# Designing a minibinder against DNA polymerase III subunit chi

The target is the chi subunit of DNA polymerase III, the bacterial replicative polymerase, from Alphaproteobacteria.

Target sequence: MAVNFYQLATRGAEAVLPALAVKAMDAGHRIVVRAEAAQLALLDAALWRFAADSFVPHGIDTALGPERAARQPLLLSEASLPAANGADCLIQVGGDLPDDLGGLARALFLFDAEGTEVARARWRRLGEVTRVYWREGEGGRFEKAG

Starting binder, 71 residues: MSEDEKELEKLEKKLRKKIKKRLKDVDEEKLEKVLEKYRKKIKRVAEARDEETLERQVPKMVRVFIEEVLR

Predicted starting complex, target first:
């Protein structure tokens, strides 16, 4: 299992998340995106509007209900793991990663300047887990920084 | 036939029908190539079994696929 830390600078999560999610889906993952309720609405809209030929199925778990949530390849949620859709890839937006990452093949932690100290504390707590740090580079692309 | 396979066939049939309705004299070989190019994404939409996903994505698929068939 690998944990990827993405430090957001000039672009908000709604600008960054759709491309990361599509890349994970193309790699064969089922995804849960965890964020606060207000941000979930922004992320939901961003996913519907992302690249005309992406066709990303997704939804917010509480709006869908349990049966429909279970079917989504990408689920937006405030809830604790495990995700209702059986996701093996977590994209955490803000806040902190869940304490227990068991059952995940991959985790992404998107954090901004205000979340940096939380992210650093979690980086130190991960133990023997592979972790990678990505920083926003020129042109808004992420570059490996550690 | 699994439920996933049934949903995929149903969506592909729906897409062909909608595209043929908008295009007269569609190049069938080109249409099948476009459907094959997008099969993985079509499958994802079908397997979600979700009305909102279909309502939003099917019109987009039809538009994109028509543009590619006519290219």
């Amino acid at each position: 299992m690998a944990v990827n830390f993405y430090q957001l600078a000039t672009r908000g999560a709604e600008a960054v998340l759709p491309a990361l999610a599509v890349k994970a889906m193309d790699a064969g993952h089922r995804i849960v995106v965890r964020a606060e309720a207000a941000q979930l609405a922004l992320l939901d809209a961003a996913l519907w509007r992302f690249a005309a030929d992406s066709f990303v199925p997704h939804g917010i778990d509480t709006a869908l209900g349990p049966e429909r949530a279970a079917r989504q390849p990408l689920l937006l949620s405030e809830a604790s793991l495990p995700a209702a859709n059986g996701a093996d890839c977590l994209i955490q937006v803000g806040g902190d990663l869940p304490d227990d990452l068991g059952g995940l093949a991959r985790a992404l932690f998107l954090f901004d300047a205000e979340g940096t100290e939380v992210a650093r504390a979690r980086w130190r707590r991960l133990g023997e887990v592979t972790r990678v740090y990505w920083r926003e580079g020129e042109g808004g692309r992420f570059e490996k920084a550690g | 036939m699994s439920e996933d396979e049934k949903e995929l066939e149903k969506l592909e049939k729906k897409l062909r029908k909608k595209i043929k309705k908008r295009l007269k004299d569609v190049d069938e070989e080109k249409l099948e190539k476009v459907l094959e190019k997008y099969r993985k994404k079509i499958k994802r939409v079908a397997e979600a079994r979700d009305e909102e996903t279909l309502e939003r994505q099917v019109p987009k698929m039809v538009r994109v696929f028509i543009e590619e068939v006519l290219r």

The site centres on a target loop running from Ala51 to His58, flanked by Met25, Asp26, Trp48, Arg68, Arg71 and Gln72. The binder meets it with helices 2 and 3 and the loop between them. All structures and binding outcomes here are computational estimates, and none has been measured.

Each candidate is made from, and compared with, the best design so far, called the reference.

## Tyr38 to Ile

Q: Binder Tyr38, in helix 2, rests against target Phe55. What happens with Ile?

A: The substitution is predicted to impair binding and is dropped. The candidate cannot be placed reliably, so its contacts are unknown. A shorter side chain may fail to replace the ring's contact with Phe55.

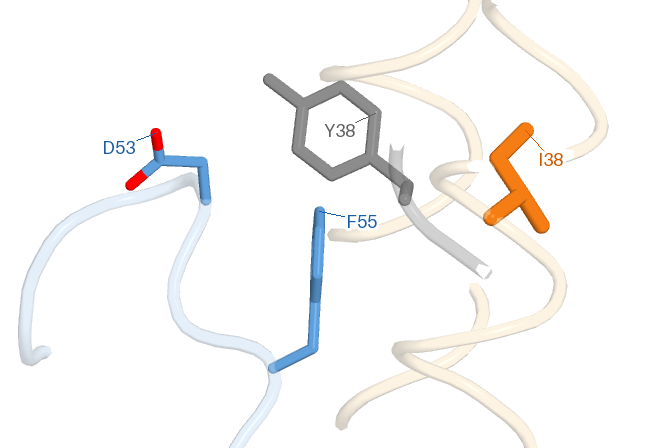
Tyr38 to Ile near target Asp53 and Phe55, laid onto the earlier pose, with the old side chain gray, the new one orange and target residues blue. Throughout, dashed lines are the polar contacts of just the one model drawn; the description keeps to bonds found in a majority of the models.

## Lys60 to Tyr

Q: Binder Lys60, in helix 3, hydrogen-bonds to the backbone of target Trp48 and touches Phe55. How does Tyr fare?

A: This candidate is less likely to bind, by the model, so the reference stays. Its pose is uncertain, but a bulky ring may fit poorly where a flexible chain reaches the target backbone.

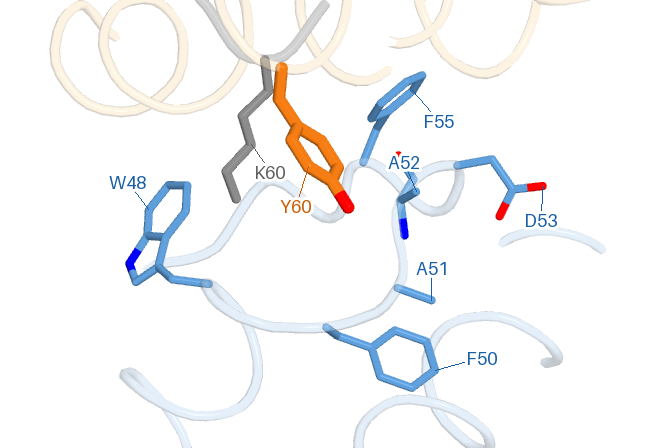
Lys60 to Tyr, with target Trp48, Ala52 and Phe55.

## Arg49 to Gln and Thr53 to Ile

Q: Binder Arg49, in the loop, lies against the like-charged target Arg71, while Thr53, in helix 3, touches target Pro57. What do Gln and Ile do together?

A: They are predicted to strengthen binding greatly, and both enter the reference. Gln49 stays against Arg71 and adds a backbone hydrogen bond to it, while Ile53 meets Pro57. Binder Val45 also reaches Pro57, Ala48 gains a backbone hydrogen bond to Arg71, and Glu52 trades target Trp48 for a salt bridge with Arg68. Less repulsion and better nonpolar packing are both plausible, but their effects cannot be separated.

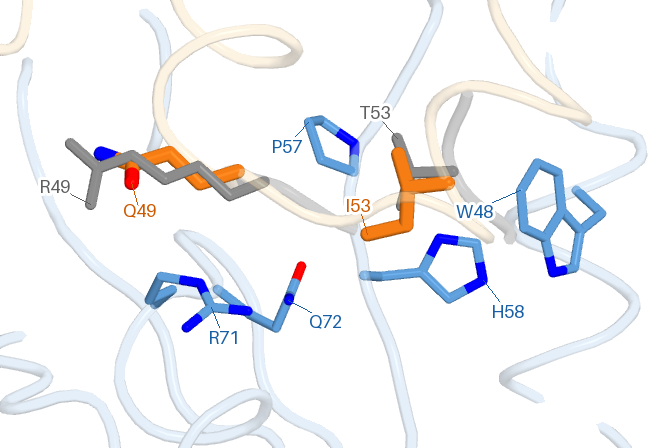
Arg49 to Gln and Thr53 to Ile, with target Pro57, Arg71 and Gln72.

## Asp50 to Glu

Q: Binder Asp50, in the loop, forms a salt bridge with target Arg68. What if it becomes the longer Glu?

A: The substitution is predicted to weaken binding sharply and is discarded. Glu50 keeps the bridge and reaches target Leu64, but binder Glu52 loses its own bridge, and the Ala48 and Gln49 backbone bonds to Arg71 disappear. The extra length probably shifts the loop.

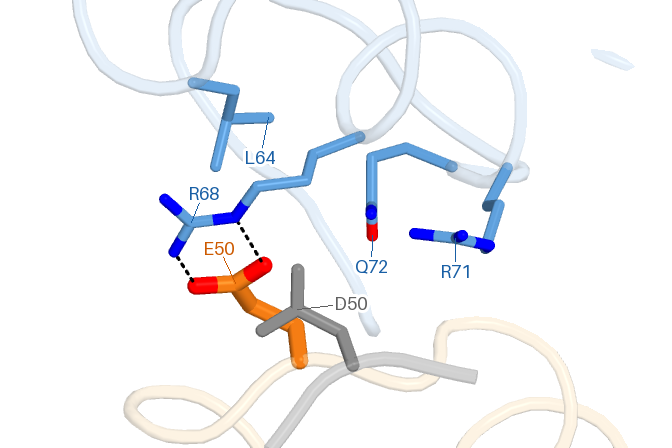
Asp50 to Glu, with target Leu64, Arg68 and Arg71.

## Met61 to Arg

Q: Binder Met61, in helix 3, sits against target Phe55. What comes of Arg here?

A: By the model, the candidate is much less likely to bind, and Met stays. Arg61 touches Phe55 and hydrogen-bonds to the backbone of target Ala52, but binder Gln57 and Lys60 lose contact with Phe55. A charge seems to disrupt the packing around this ring.

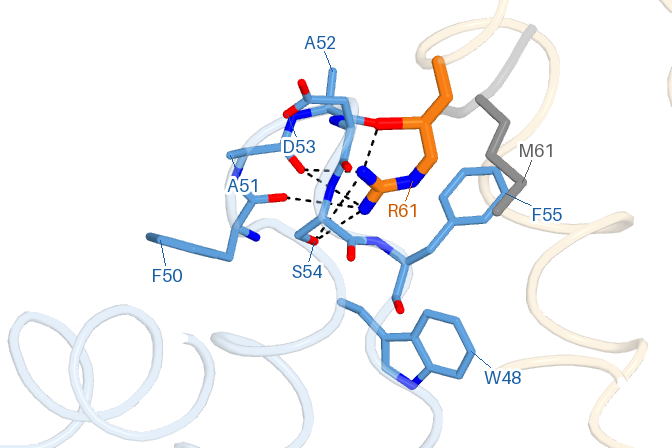
Met61 to Arg near target Ala52 and Phe55, with the old binder laid onto the new pose.

## Lys41 to Glu

Q: Binder Lys41, in helix 2, hydrogen-bonds to the backbone of target Asp53 and touches Ser54 and Phe55. What does reversing its charge with Glu do?

A: It is predicted to impair binding severely, so Lys remains. Glu41 keeps only the Phe55 contact. A carboxylate cannot donate a hydrogen bond to a backbone carbonyl, and Asp53 may also repel it.

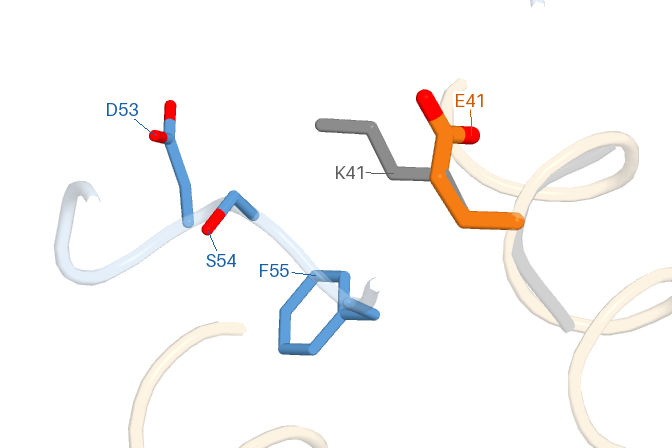
Lys41 to Glu, with target Asp53, Ser54 and Phe55.

## Glu47 to Met and Glu52 to Asp

Q: Binder Glu47, in helix 2, only grazes target Arg71, and Glu52, in helix 3, forms a salt bridge with Arg68. How do Met and Asp compare?

A: The pair is predicted to weaken binding, and neither is kept. Met47 still brushes Arg71 and Asp52 retains the bridge, so the contacts do not explain the result.

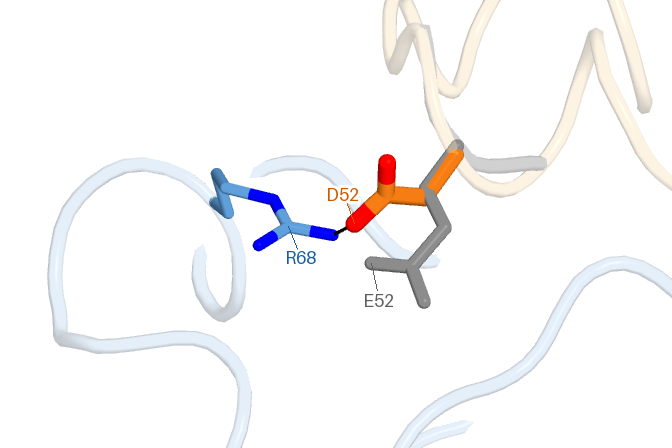
Glu52 to Asp, with target Arg68.

## Val64 to Ile

Q: Binder Val64, in helix 3, contacts target Phe55. What is the effect of the larger Ile?

A: Ile is predicted to impair binding and is set aside. It keeps Phe55 and also touches target Ala52, so the loss has no obvious explanation in the contacts.

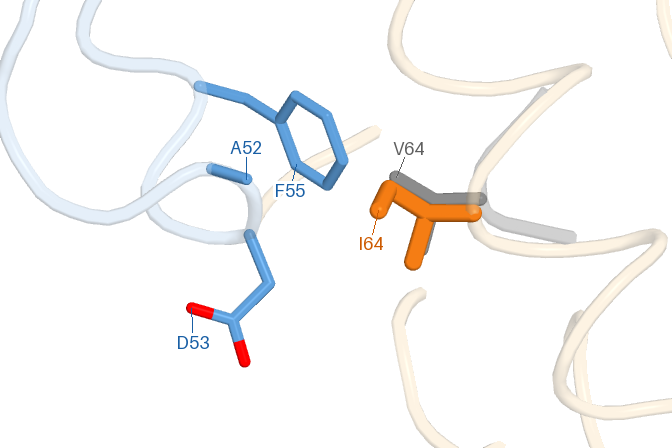
Val64 to Ile, with target Ala52, Asp53 and Phe55.

## Val64 to Thr

Q: What if the same Val64, beside target Phe55, becomes the similarly shaped but polar Thr?

A: The model finds this candidate less likely to bind, leaving the reference unchanged. Thr64 still meets Phe55, while binder Lys41 loses target Ser54. A hydroxyl may suit the ring less well than a methyl group.

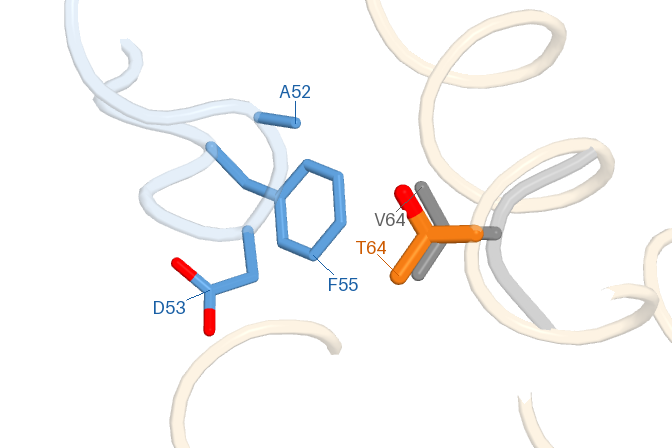
Val64 to Thr, with target Ala52, Asp53 and Phe55.

## Val64 to Pro

Q: How does Pro fare in place of Val64 against target Phe55?

A: It is predicted to weaken binding, and Val is retained. Pro64 touches target Ala52 and Phe55, but other contacts rearrange, with binder Tyr38 leaving Asp53 and Phe55. Proline may distort the helix. Taken together, these candidates suggest that size, polarity and backbone shape all matter here.

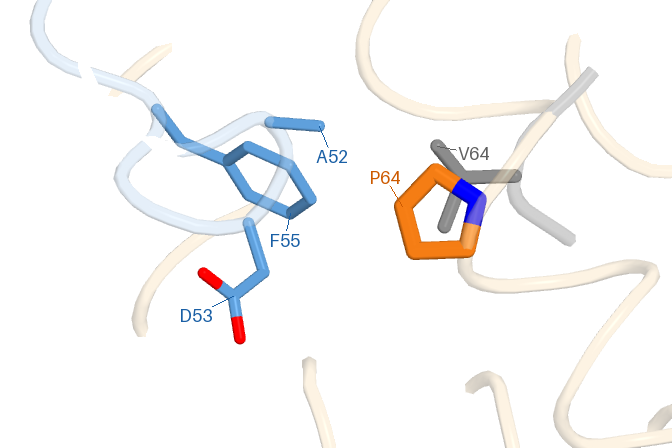
Val64 to Pro, with target Ala52, Asp53 and Phe55.

## Ala48 to Thr

Q: Binder Ala48, at the end of helix 2, makes a backbone hydrogen bond to target Arg71. What happens with Thr?

A: Thr is predicted to improve binding and joins the reference. It nestles against target Pro57 and Gln72, although the backbone bonds from binder positions 48 and 49 to Arg71 lapse and Ile53 leaves Pro57. The larger side chain probably fills space that Ala leaves empty.

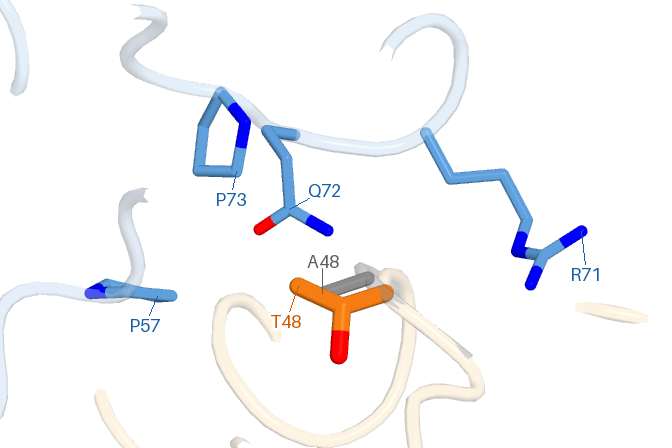
Ala48 to Thr, with target Pro57, Arg71 and Gln72.

## Gln57 to Glu and Phe65 to Ser

Q: In helix 3, binder Gln57 touches target Trp48 and Phe55 and hydrogen-bonds to the Val56 backbone, while Phe65 rests against Phe55. What follows from Glu and Ser?

A: The candidate is far less likely to bind, by the model, and both substitutions are dropped. Glu57 stays by the rings but loses the hydrogen bond, and Ser65 makes no lasting target contact. The charge beside aromatic rings, the missing Phe, or both could be responsible.

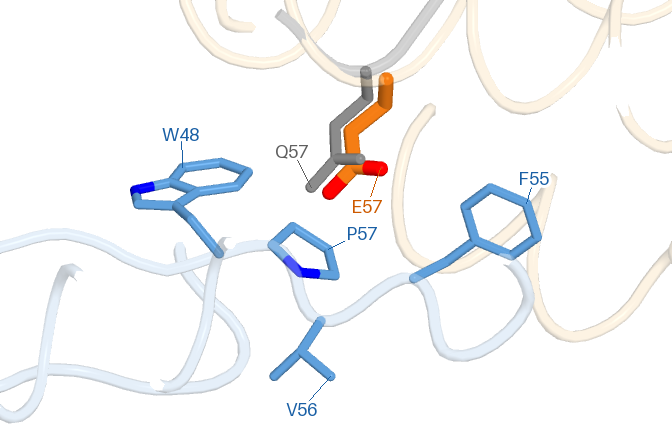
Gln57 to Glu, with target Trp48, Phe55 and Val56.

## Arg56 to Glu

Q: Binder Arg56, in helix 3, lies against target Trp48. What does Glu do there?

A: It is predicted to weaken binding greatly, so Arg stays. No dependable pose emerges. Arginine can form a cation–π interaction with tryptophan, and losing one is a possible cause.

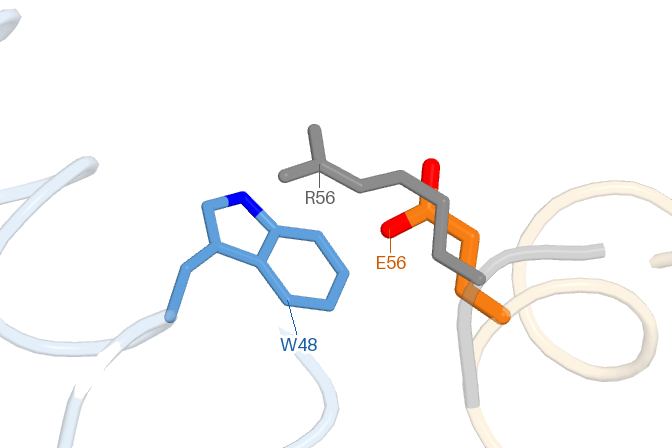
Arg56 to Glu, with target Trp48.

## Gln57 to Leu

Q: Binder Gln57 sits by target Trp48 and Phe55 and bonds to the Val56 backbone. What if it becomes Leu?

A: This candidate is more likely to bind, by the model, and becomes the reference. Leu57 gives up the hydrogen bond but touches Trp48, Phe55 and Pro57, and binder Ile53 regains Pro57. Nonpolar packing appears to be worth more here than the bond.

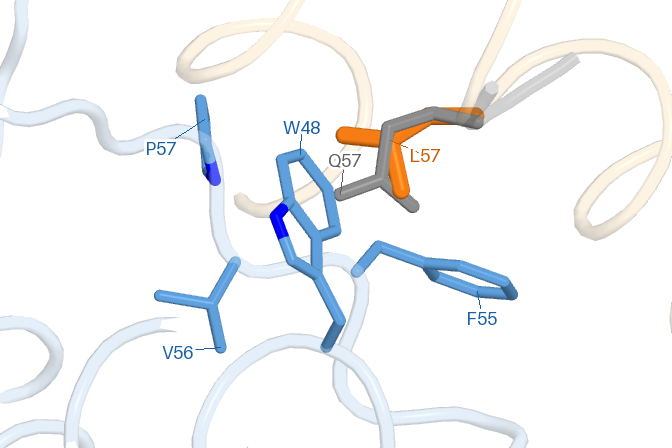
Gln57 to Leu, with target Trp48, Phe55 and Pro57.

## Gln49 to Arg and Lys60 to Gln

Q: Binder Gln49 lies against target Arg71, and Lys60 bonds to the Trp48 backbone while touching Phe55. How do Arg at 49 and Gln at 60 fare?

A: Together they are predicted to strengthen binding, and both are carried forward. Arg49 stays against Arg71 and restores the backbone hydrogen bond. Gln60 keeps Phe55 and bonds to the backbone of target Ala52 instead. Neither can be credited alone, though Arg's return suggests that its charge need not be an obstacle.

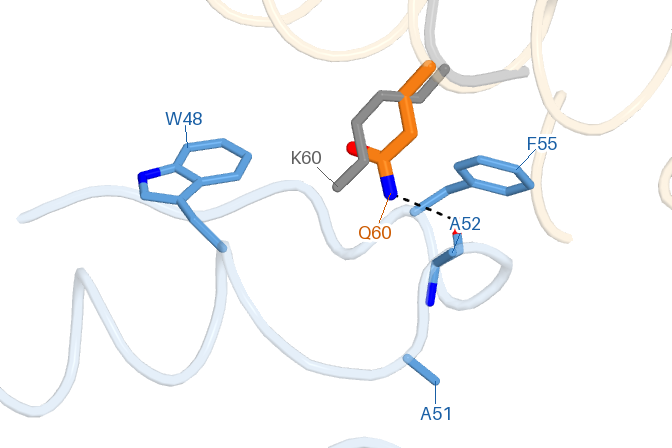
Lys60 to Gln, with target Trp48, Ala52 and Phe55.

## Leu57 to Asn

Q: Binder Leu57 contacts target Trp48, Phe55 and Pro57. What happens with Asn, similar in size but polar?

A: Asn is predicted to impair binding severely and is discarded. It only skims Trp48 and Phe55 and misses Pro57, while binder Phe65 also loses Phe55. A short polar side chain probably cannot cover this patch as Leu, or even the longer Gln, does.

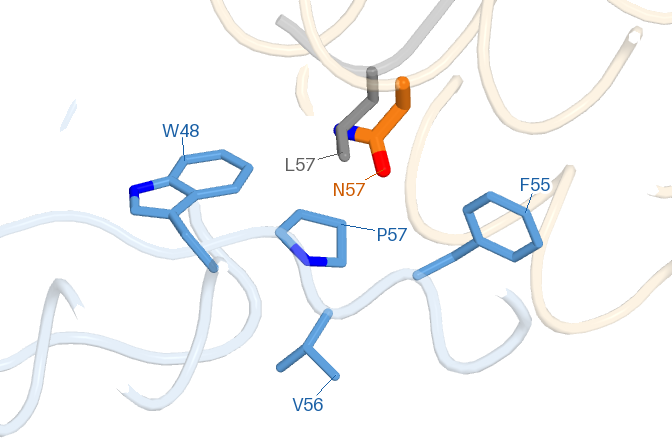
Leu57 to Asn, with target Trp48, Phe55 and Pro57.

## What the target wants from a binder

The best design carries Ala48 to Thr, Thr53 to Ile, Gln57 to Leu and Lys60 to Gln. Its modelled interface is confident, and it is predicted to bind far better than the start.

Final sequence: MSEDEKELEKLEKKLRKKIKKRLKDVDEEKLEKVLEKYRKKIKRVAETRDEEILERLVPQMVRVFIEEVLR

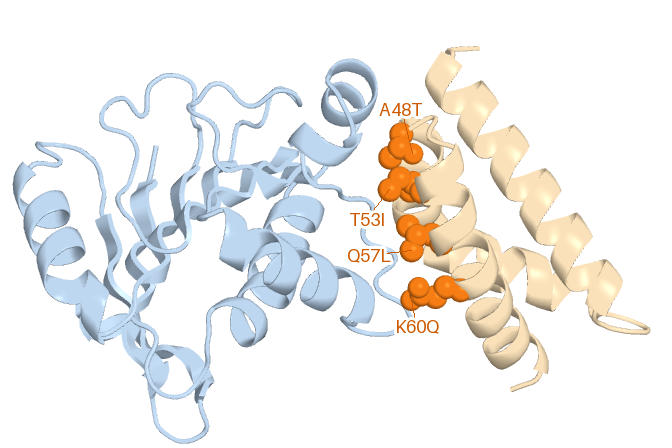
The final complex, with the target pale blue, the binder pale orange and side chains that differ from the start as orange spheres.

The predictions favor a largely nonpolar surround for target Phe55, built from binder Tyr38, Leu57, Met61, Val64 and Phe65. Binder Val45, Thr48, Ile53 and Leu57 cover target Pro57, while Ile53, Arg56 and Leu57 meet Trp48.

At the edges, they favor hydrogen-bond donors facing the target backbone: binder Lys41 to Asp53 and Gln60 to Ala52. Binder Asp50 and Glu52 pair with target Arg68, and Arg44, never varied, pairs with Asp26. Support for Ile53 and Gln60 comes only from paired substitutions.

The predictions argue against acids at binder positions 41 and 56, Arg at 61, a short polar residue at 57, Ile at 38 and a bulky ring at 60. Even modest changes to Asp50 and Val64 are disfavored, so a similar side chain is not necessarily a safe replacement.